# Shaping a minibinder against the pyrophosphatase PpaX

PpaX is a pyrophosphatase from Bacillota. The site considered here is almost entirely helical and presents a mixture of charged, aromatic and aliphatic side chains.

Target sequence: MRTEAVLFDLDGTLVDSLPLIFRTYRLVFADMKIPWNNNDLARLVGLPLKDIGKFFAGKAASRFEELYQYYYHRDLDLFTRLYPGTIALLEQLKKRGVRLGIVTSKGKTGTSRTTLFTGLDCFMDVIITAHDVKKHKPDPEPLLNAIKFLGTQAADTIYVGDSKFDIITGQNAGSRTLGVTWGLGSREELASLRPDGMIDRWDELNNYL

The binder has 69 residues and meets the target through an N-terminal loop and two helices.

Starting design: VNLEPGDSSEELRRAAKMNFILSQTRLINRLKRAYIEAIRRGASPDSPEPRLLAKRISNASKALAETKA

This is the structural model for those sequences.
């Protein structure tokens, strides 16, 4: 079986940014006097900010998003870094002729900031953000849009993510799907969805190419 | 730019934009310094490290200009 493309989630998969994201939500919740509920938030991270804002703030979702963007951009430089081995993996895949992309529920501005700050933008043939789609993860539309842009087929792609939303998205699209163990979802949670594989380190991805 | 809780939506958006601009400016300056340091170490401008740094500087500069427009 030949792999033509590998597509990745961003936060929690390529970028060690979950501390920044949870810090940002804690600041927003405090500002808006929303009671902190760690379990509810952890279940929803991976969905678009718009949907999370509606869930916690209802009619005040726009202010929720504005506060989130303020704190996120204020603190990004201090807390954003790549997971170990990410650049080396991307270089290796490009040398093999594998096309690369990001498929994220993150908004356009945050994705641009994150990819520019880390240099990931330089490796990607396609980047699909929340603003590029009408239906969001776990709907397959974002992943299928990336596959279509690359001119390949779902059967010839691997989708890599760290959350249940990623696993379900990849399965709904008909792509081979890998869970990473270093992000949001626990090993047990991700394994229960029966992905095609799970990896603890980037170099294990080679076993699936 | 820092804001206090309760500031208006316009003030909040303005501060977020300014923080983005400042962050991008700092990034570009760090990348430029890294580029100069690579050349000083004897790297050819066409070798992988300076080429990647130049591409990152270009991309970040374009994004900054679009934000200021």
């Amino acid at each position: 079986m030949r792999t033509e493309a590998v597509l990745f989630d961003l936060d929690g998969t390529l970028v060690d940014s979950l501390p920044l994201i949870f810090r940002t939500y804690r600041l927003v919740f405090a500002d808006m006097k929303i009671p902190w509920n760690n379990n509810d938030l952890a279940r929803l991270v991976g969905l678009p900010l718009k949907d999370i804002g509606k869930f916690f703030a209802g009619k005040a979702a726009s202010r929720f998003e504005e506060l989130y963007q303020y704190y996120y951009h204020r603190d990004l430089d201090l807390f954003t870094r790549l997971y170990p081995g990410t650049i080396a993996l991307l270089e290796q895949l490009k040398k093999r002729g594998v096309r690369l992309g990001i498929v994220t529920s993150k908004g356009k501005t945050g994705t641009s900031r994150t990819t520019l700050f880390t240099g990931l933008d330089c490796f990607m043939d396609v980047i699909i953000t929340a603003h590029d789609v009408k239906k969001h993860k776990p709907d397959p539309e974002p992943l299928l849009n990336a596959i279509k842009f690359l001119g390949t087929q779902a059967a010839d792609t691997i989708y890599v993510g760290d959350s249940k939303f990623d696993i379900i998205t990849g399965q709904n699209a008909g792509s081979r799907t890998l869970g990473v163990t270093w992000g949001l979802g626990s090993r047990e949670e991700l394994a229960s969805l029966r992905p095609d594989g799970m990896i603890d380190r980037w170099d294990e991805l080679n076993n699936y190419l | 730019v820092n804001l206090e809780p309760g500031d208006s939506s316009e003030e909040l958006r303005r501060a977020a934009k300014m923080n983005f601009i400042l962050s991008q400016t700092r990034l570009i300056n760090r990348l430029k310094r890294a580029y100069i340091e690579a050349i000083r170490r004897g790297a050819s401008p066409d070798s992988p490290e300076p080429r990647l740094l130049a591409k990152r500087i270009s991309n970040a500069s374009k994004a900054l200009a679009e934000t200021k427009a």

Two stretches of the target form the site. One runs from Arg63 to Asp77 and includes Glu66, Tyr70 and His73; the other runs from Thr109 to Cys122 and includes Arg113, Leu116 and Phe117. All structures and outcomes below are computed, and none has been confirmed by experiment. Each round alters the incumbent, meaning the best design so far, and is judged against it. Changes are always made in the binder.

## The two helices at the site

In round 1, Phe20Val ranks better than the starting design. Phe20, on the binder's first helix, rests against target Arg113 alone, whereas valine also meets His73 and Thr109. Other binder residues gain contacts too: Asn19 reaches target His73, Leu27 reaches target Leu116, and Arg56 hydrogen-bonds to the Leu116 backbone. A compact nonpolar side chain may let the helix settle more closely than the bulky ring allows. This variant becomes the incumbent.

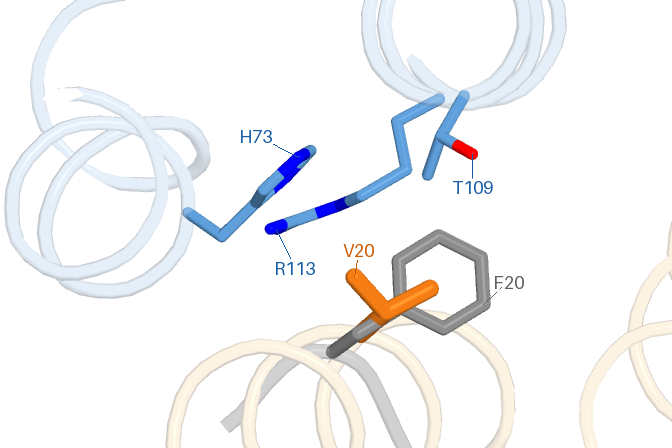
Phe20Val, with the old side chain in gray, the new one in orange, and target His73, Thr109 and Arg113 in blue. Here and below, any dashes link polar atoms that lie close in one sampled model; the text counts only contacts that most of the models share.

Round 2 makes Arg56Ser, and computed binding goes down sharply. From the second helix, Arg56 hydrogen-bonds to the backbone of target Leu116 and Phe117 and lies against Gly119 and Cys122. Arginine suits such a spot, since the end of a helix typically exposes carbonyl oxygens. Serine is probably too short to reach them, and the variant cannot be placed reliably on the target.

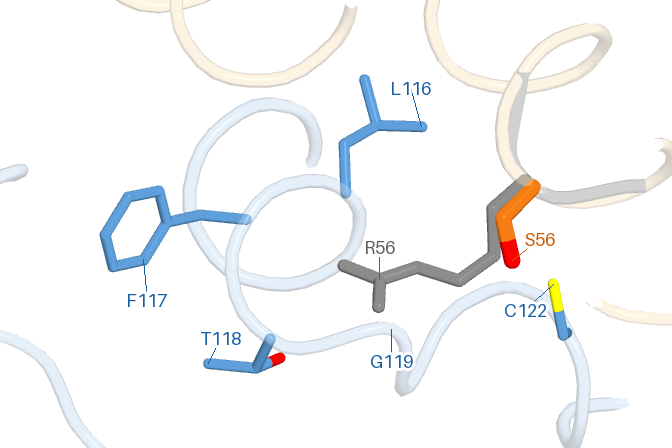
Arg56Ser, overlaid on the earlier pose beside target Leu116, Phe117, Gly119 and Cys122.

## The binder's ends and the Tyr70 surface

With Asn2Asp + Lys68Leu in round 3, the ranking stays about the same. Asn2, in the loop, only grazes target Tyr70 and Arg74, and aspartate finds no lasting partner. Position 68, at the end of the second helix, has none with either side chain. Both positions appear peripheral, and neither change is kept.

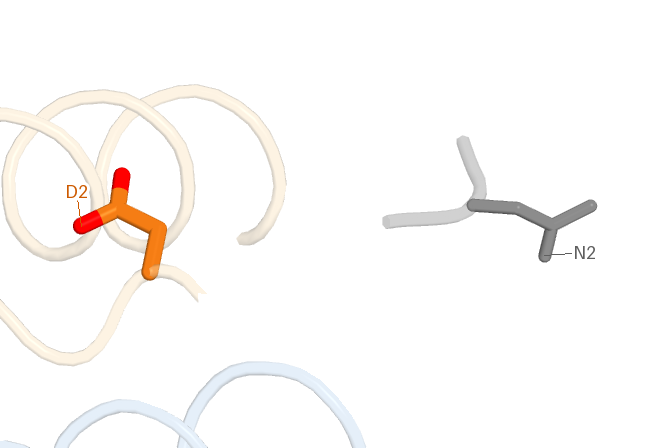
Asn2Asp, with the old binder laid onto the new pose and no target residue near enough to draw.

Ala15Leu, in round 4, leaves computed binding essentially level. Both side chains sit against target Tyr70 from the first helix, while binder Val1 loses a backbone hydrogen bond to that tyrosine. The extra bulk is tolerated without evident benefit, so Ala15 stays.

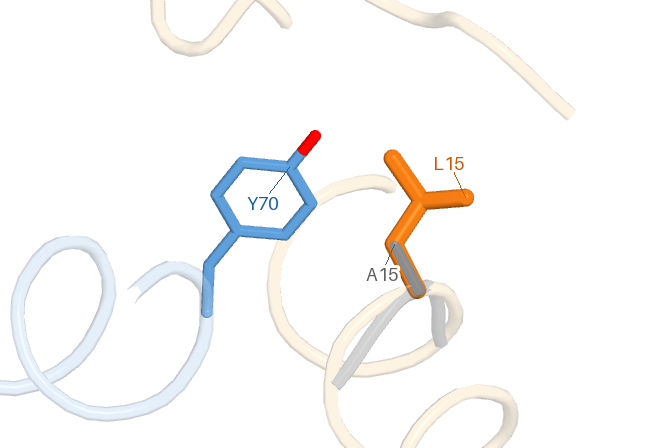
Ala15Leu next to target Tyr70.

## The second helix and the Cys122 region

Round 5 introduces Arg56Pro, which ranks far worse. No dependable pose emerges to replace the one in which arginine holds the backbone of target Leu116 and Phe117. Proline cannot donate those hydrogen bonds and may also distort the binder's helix.

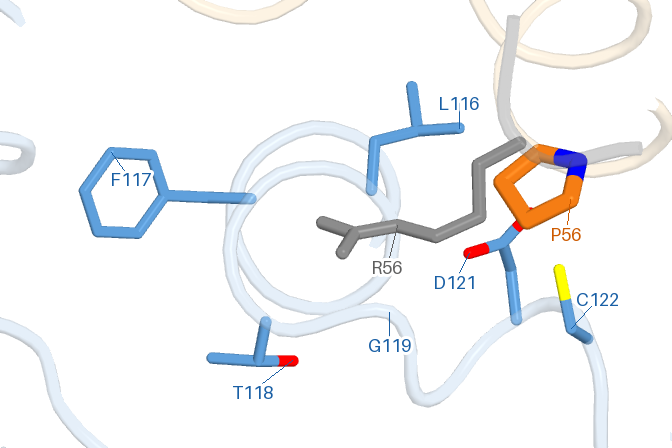
Arg56Pro, placed on the earlier pose near target Leu116, Phe117, Asp121 and Cys122.

In round 6, Lys55Trp sends computed binding down. Lys55 both touches target Cys122 and hydrogen-bonds to its backbone. Tryptophan keeps the touch but loses the bond, perhaps because a rigid ring cannot position its donor as a flexible lysine can. The incumbent is retained.

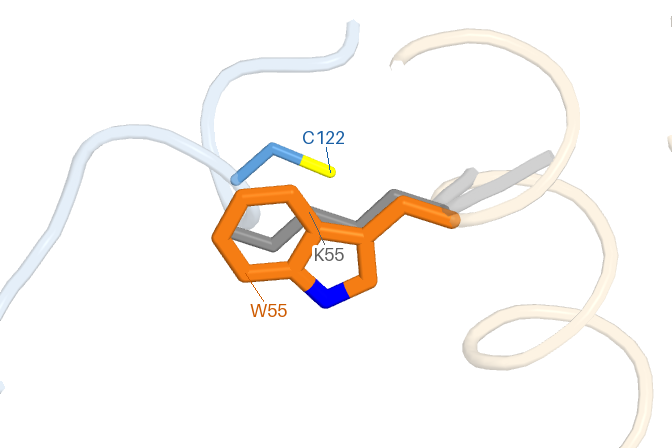
Lys55Trp beside target Cys122.

## The middle of the first helix

Round 7 combines Ala16Pro + Val20Glu, and the pair ranks worse. Proline gives up alanine's contact with target Gln69, and glutamate keeps target Arg113 but loses His73 and Thr109. Binder Arg13 also stops packing against target Glu66, as does binder Asn19 against His73 and Arg74, although binder Leu52 gains target Phe123. A helix disturbed by proline or a charge in valine's niche could each be responsible. Both changes are discarded.

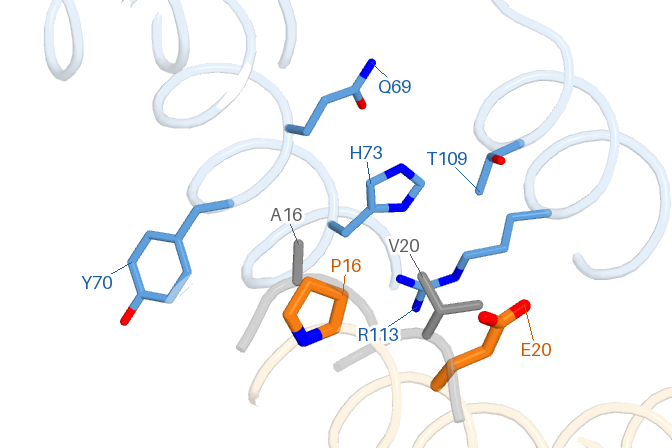
Ala16Pro + Val20Glu with target Gln69, Tyr70, His73, Thr109 and Arg113.

With Gln24Thr in round 8, computed binding goes up. Neither side chain makes a persistent contact with the target, so the contacts do not explain the gain. Thr24 joins Val20 in the incumbent.

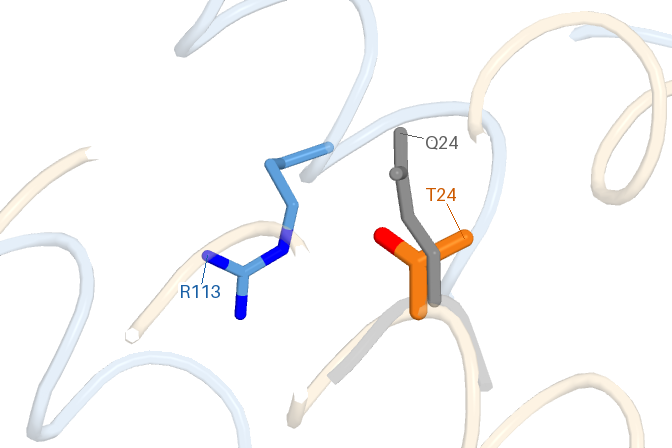
Gln24Thr, shown with target Arg113.

## The loop and the Leu116–Phe117 patch

Leu3Gln, the change in round 9, ranks worse. Leu3 lies against target Tyr70 from the loop, while glutamine holds no contact, and binder Ala16 also parts from target Gln69. The aromatic ring seems to prefer a hydrocarbon neighbour to a polar amide.

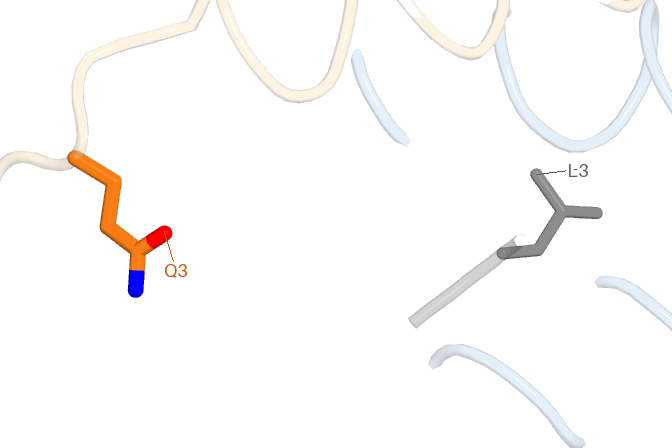
Leu3Gln, with the old binder superposed on the new pose and no target residue within drawing range.

Round 10 tries Leu3Ile, with little difference in computed binding. Isoleucine meets target Tyr70 as leucine does, which suggests that nonpolar character matters more here than exact branching. The incumbent keeps Leu3.

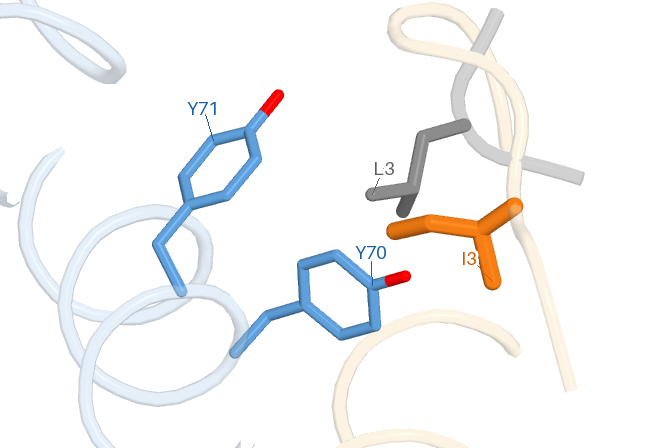
Leu3Ile near target Tyr70 and Tyr71.

In round 11, Leu3Phe + Leu27Val ranks far worse. Phe3 preserves the packing with target Tyr70 and adds a hydrogen bond to it through its own backbone. On the first helix, Leu27 spans target Leu116 and Phe117, but the shorter valine reaches only Phe117. That lost contact is a plausible cause, although this round cannot separate the two changes.

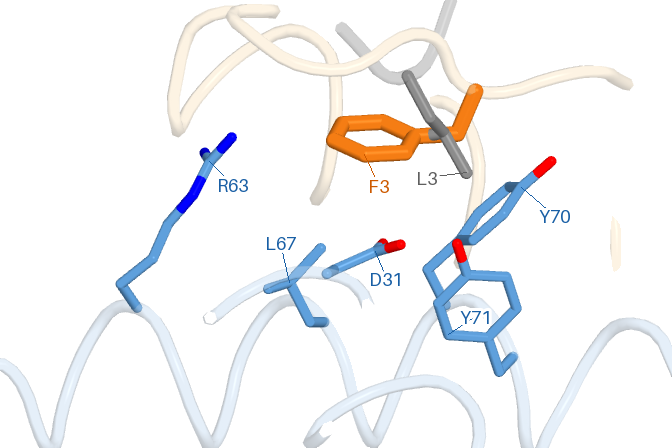
Leu3Phe with target Asp31, Arg63, Leu67, Tyr70 and Tyr71.

Leu27Gln follows in round 12, and computed binding goes down steeply. Where leucine covers target Leu116 and Phe117, the glutamine variant has no trustworthy placement at all. A polar amide is presumably a poor match for these two hydrophobic side chains.

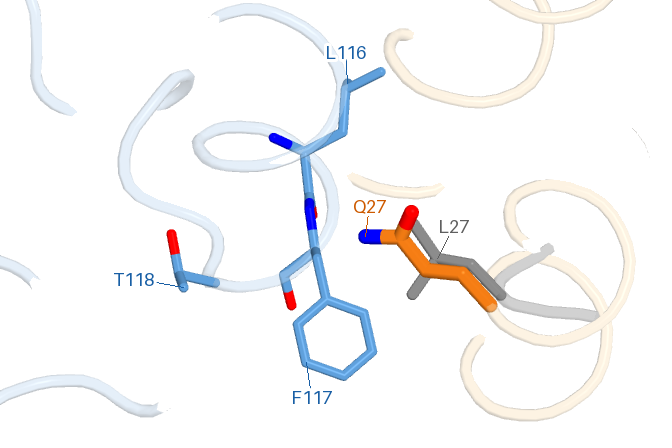
Leu27Gln, overlaid on the earlier pose by target Leu116, Phe117 and Thr118.

Round 13 pairs Leu12Met + Arg56Lys and ranks far worse. In the incumbent, Leu12 on the first helix nestles against target Glu66 and Leu67, and Arg56 bonds to the backbone of target Leu116 and Phe117. The variant's pose is too uncertain for contacts to be read. Lysine keeps the charge but lacks arginine's broad array of donors, which would fit the other results at position 56, though methionine may share the responsibility.

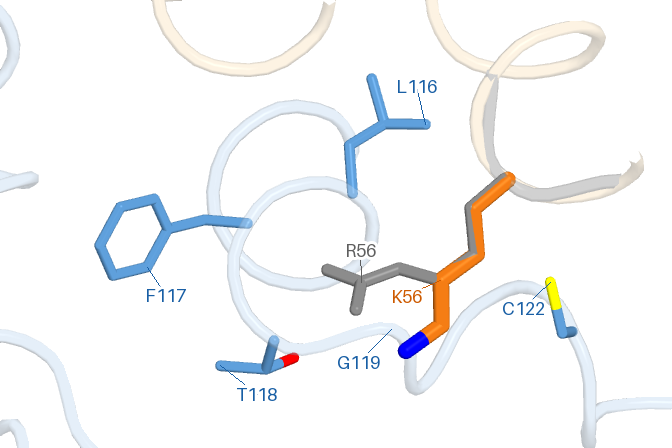
Arg56Lys, set on the earlier pose with target Leu116, Phe117, Gly119 and Cys122.

Round 14 applies Arg56Pro to the incumbent that now carries Thr24, and computed binding again goes far down. As in round 5, arginine's hydrogen bonds to the target backbone are removed and no reliable complex is predicted.

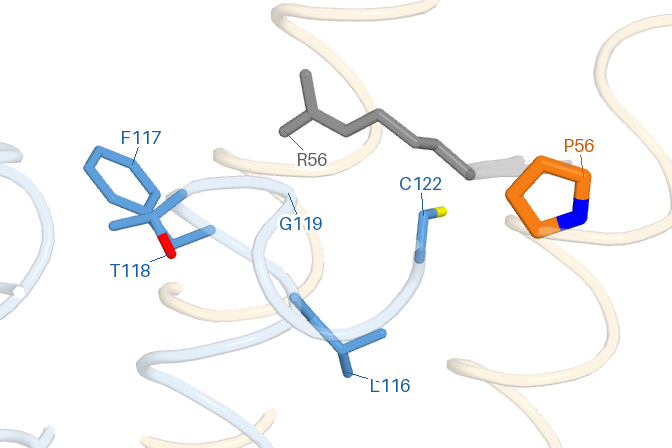
Arg56Pro, superposed on the earlier pose alongside target Leu116, Phe117, Thr118, Gly119 and Cys122.

In round 15, Leu27Ile ranks far worse. Like valine, isoleucine retains target Phe117 and loses Leu116. Because it matches leucine in size and is similarly hydrophobic, shape is the likely explanation: branching next to the backbone may keep it from spanning both residues. A swap tolerated at binder position 3 is thus costly here, and the incumbent from round 8 stands.

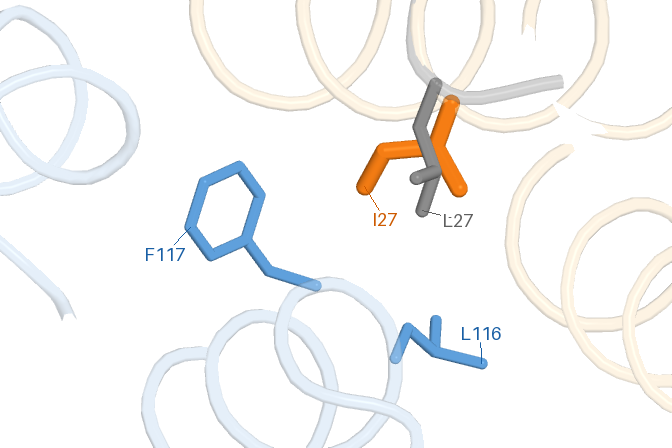
Leu27Ile facing target Leu116 and Phe117.

## Polar contacts at Arg63, Asp77 and Arg113

Round 16 makes Asp7Ala + Ser23Gly, and computed binding goes up by a large margin. Loop residue 7 hydrogen-bonds to target Arg63 through its own backbone, so alanine preserves that link. Ser23, on the first helix, hydrogen-bonds to target Asp77 and Arg113, whereas glycine only brushes them. The contacts alone do not account for the gain. Removing the serine side chain might ease crowding, but neither change is tested separately. Both are carried forward.

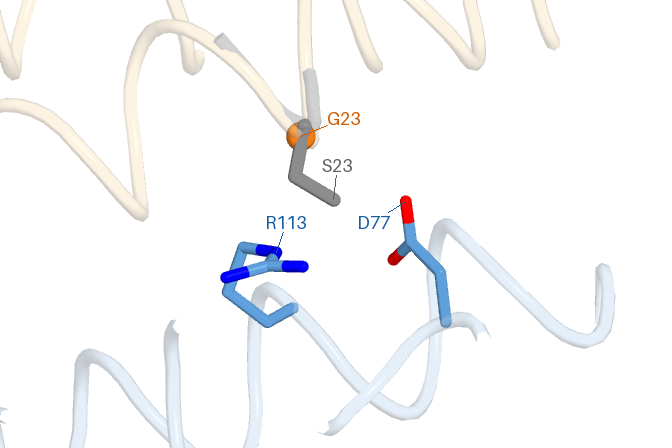
Ser23Gly with target Asp77 and Arg113.

## The interface as a whole

The best design overall carries Asp7Ala + Phe20Val + Ser23Gly + Gln24Thr. It ranks far better than the start, and its interface is predicted with confidence.

Final design: VNLEPGASSEELRRAAKMNVILGTTRLINRLKRAYIEAIRRGASPDSPEPRLLAKRISNASKALAETKA

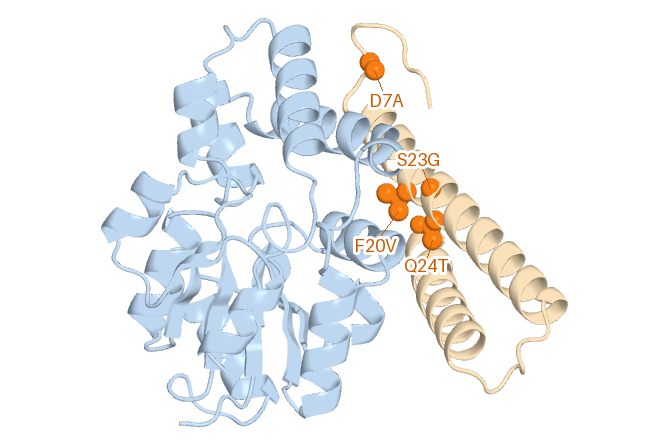
The final complex, with the target in pale blue, the binder in pale orange, and side chains that differ from the start as orange spheres.

The predictions favor, above all, a binder that engages target Leu116 and Phe117 in two ways, with leucine at position 27 packing against both and arginine at 56 bonding to their backbone. Nearby, lysine is preferred to tryptophan at 55, although its hydrogen bond is absent from the final model. Around target Tyr70, leucine or isoleucine serves at binder position 3, and alanine suffices at 15. At position 20, compact valine is favored over phenylalanine against target His73, Thr109 and Arg113.

The modelled interface also includes polar contacts that no round varies: binder Ser9 and Arg13 with target Glu66, binder Arg26 with target Asp77, and binder Asn59 with target Asp121. The binder's Thr24 is favored, as are Ala7 and Gly23 taken together, without a clear structural reason.

The changes to avoid, by these predictions, are serine or proline at 56, glutamine or isoleucine at 27, and glutamine at 3. Lysine at 56, valine at 27, proline at 16 and glutamate at 20 are also suspect, though each appears only alongside another change.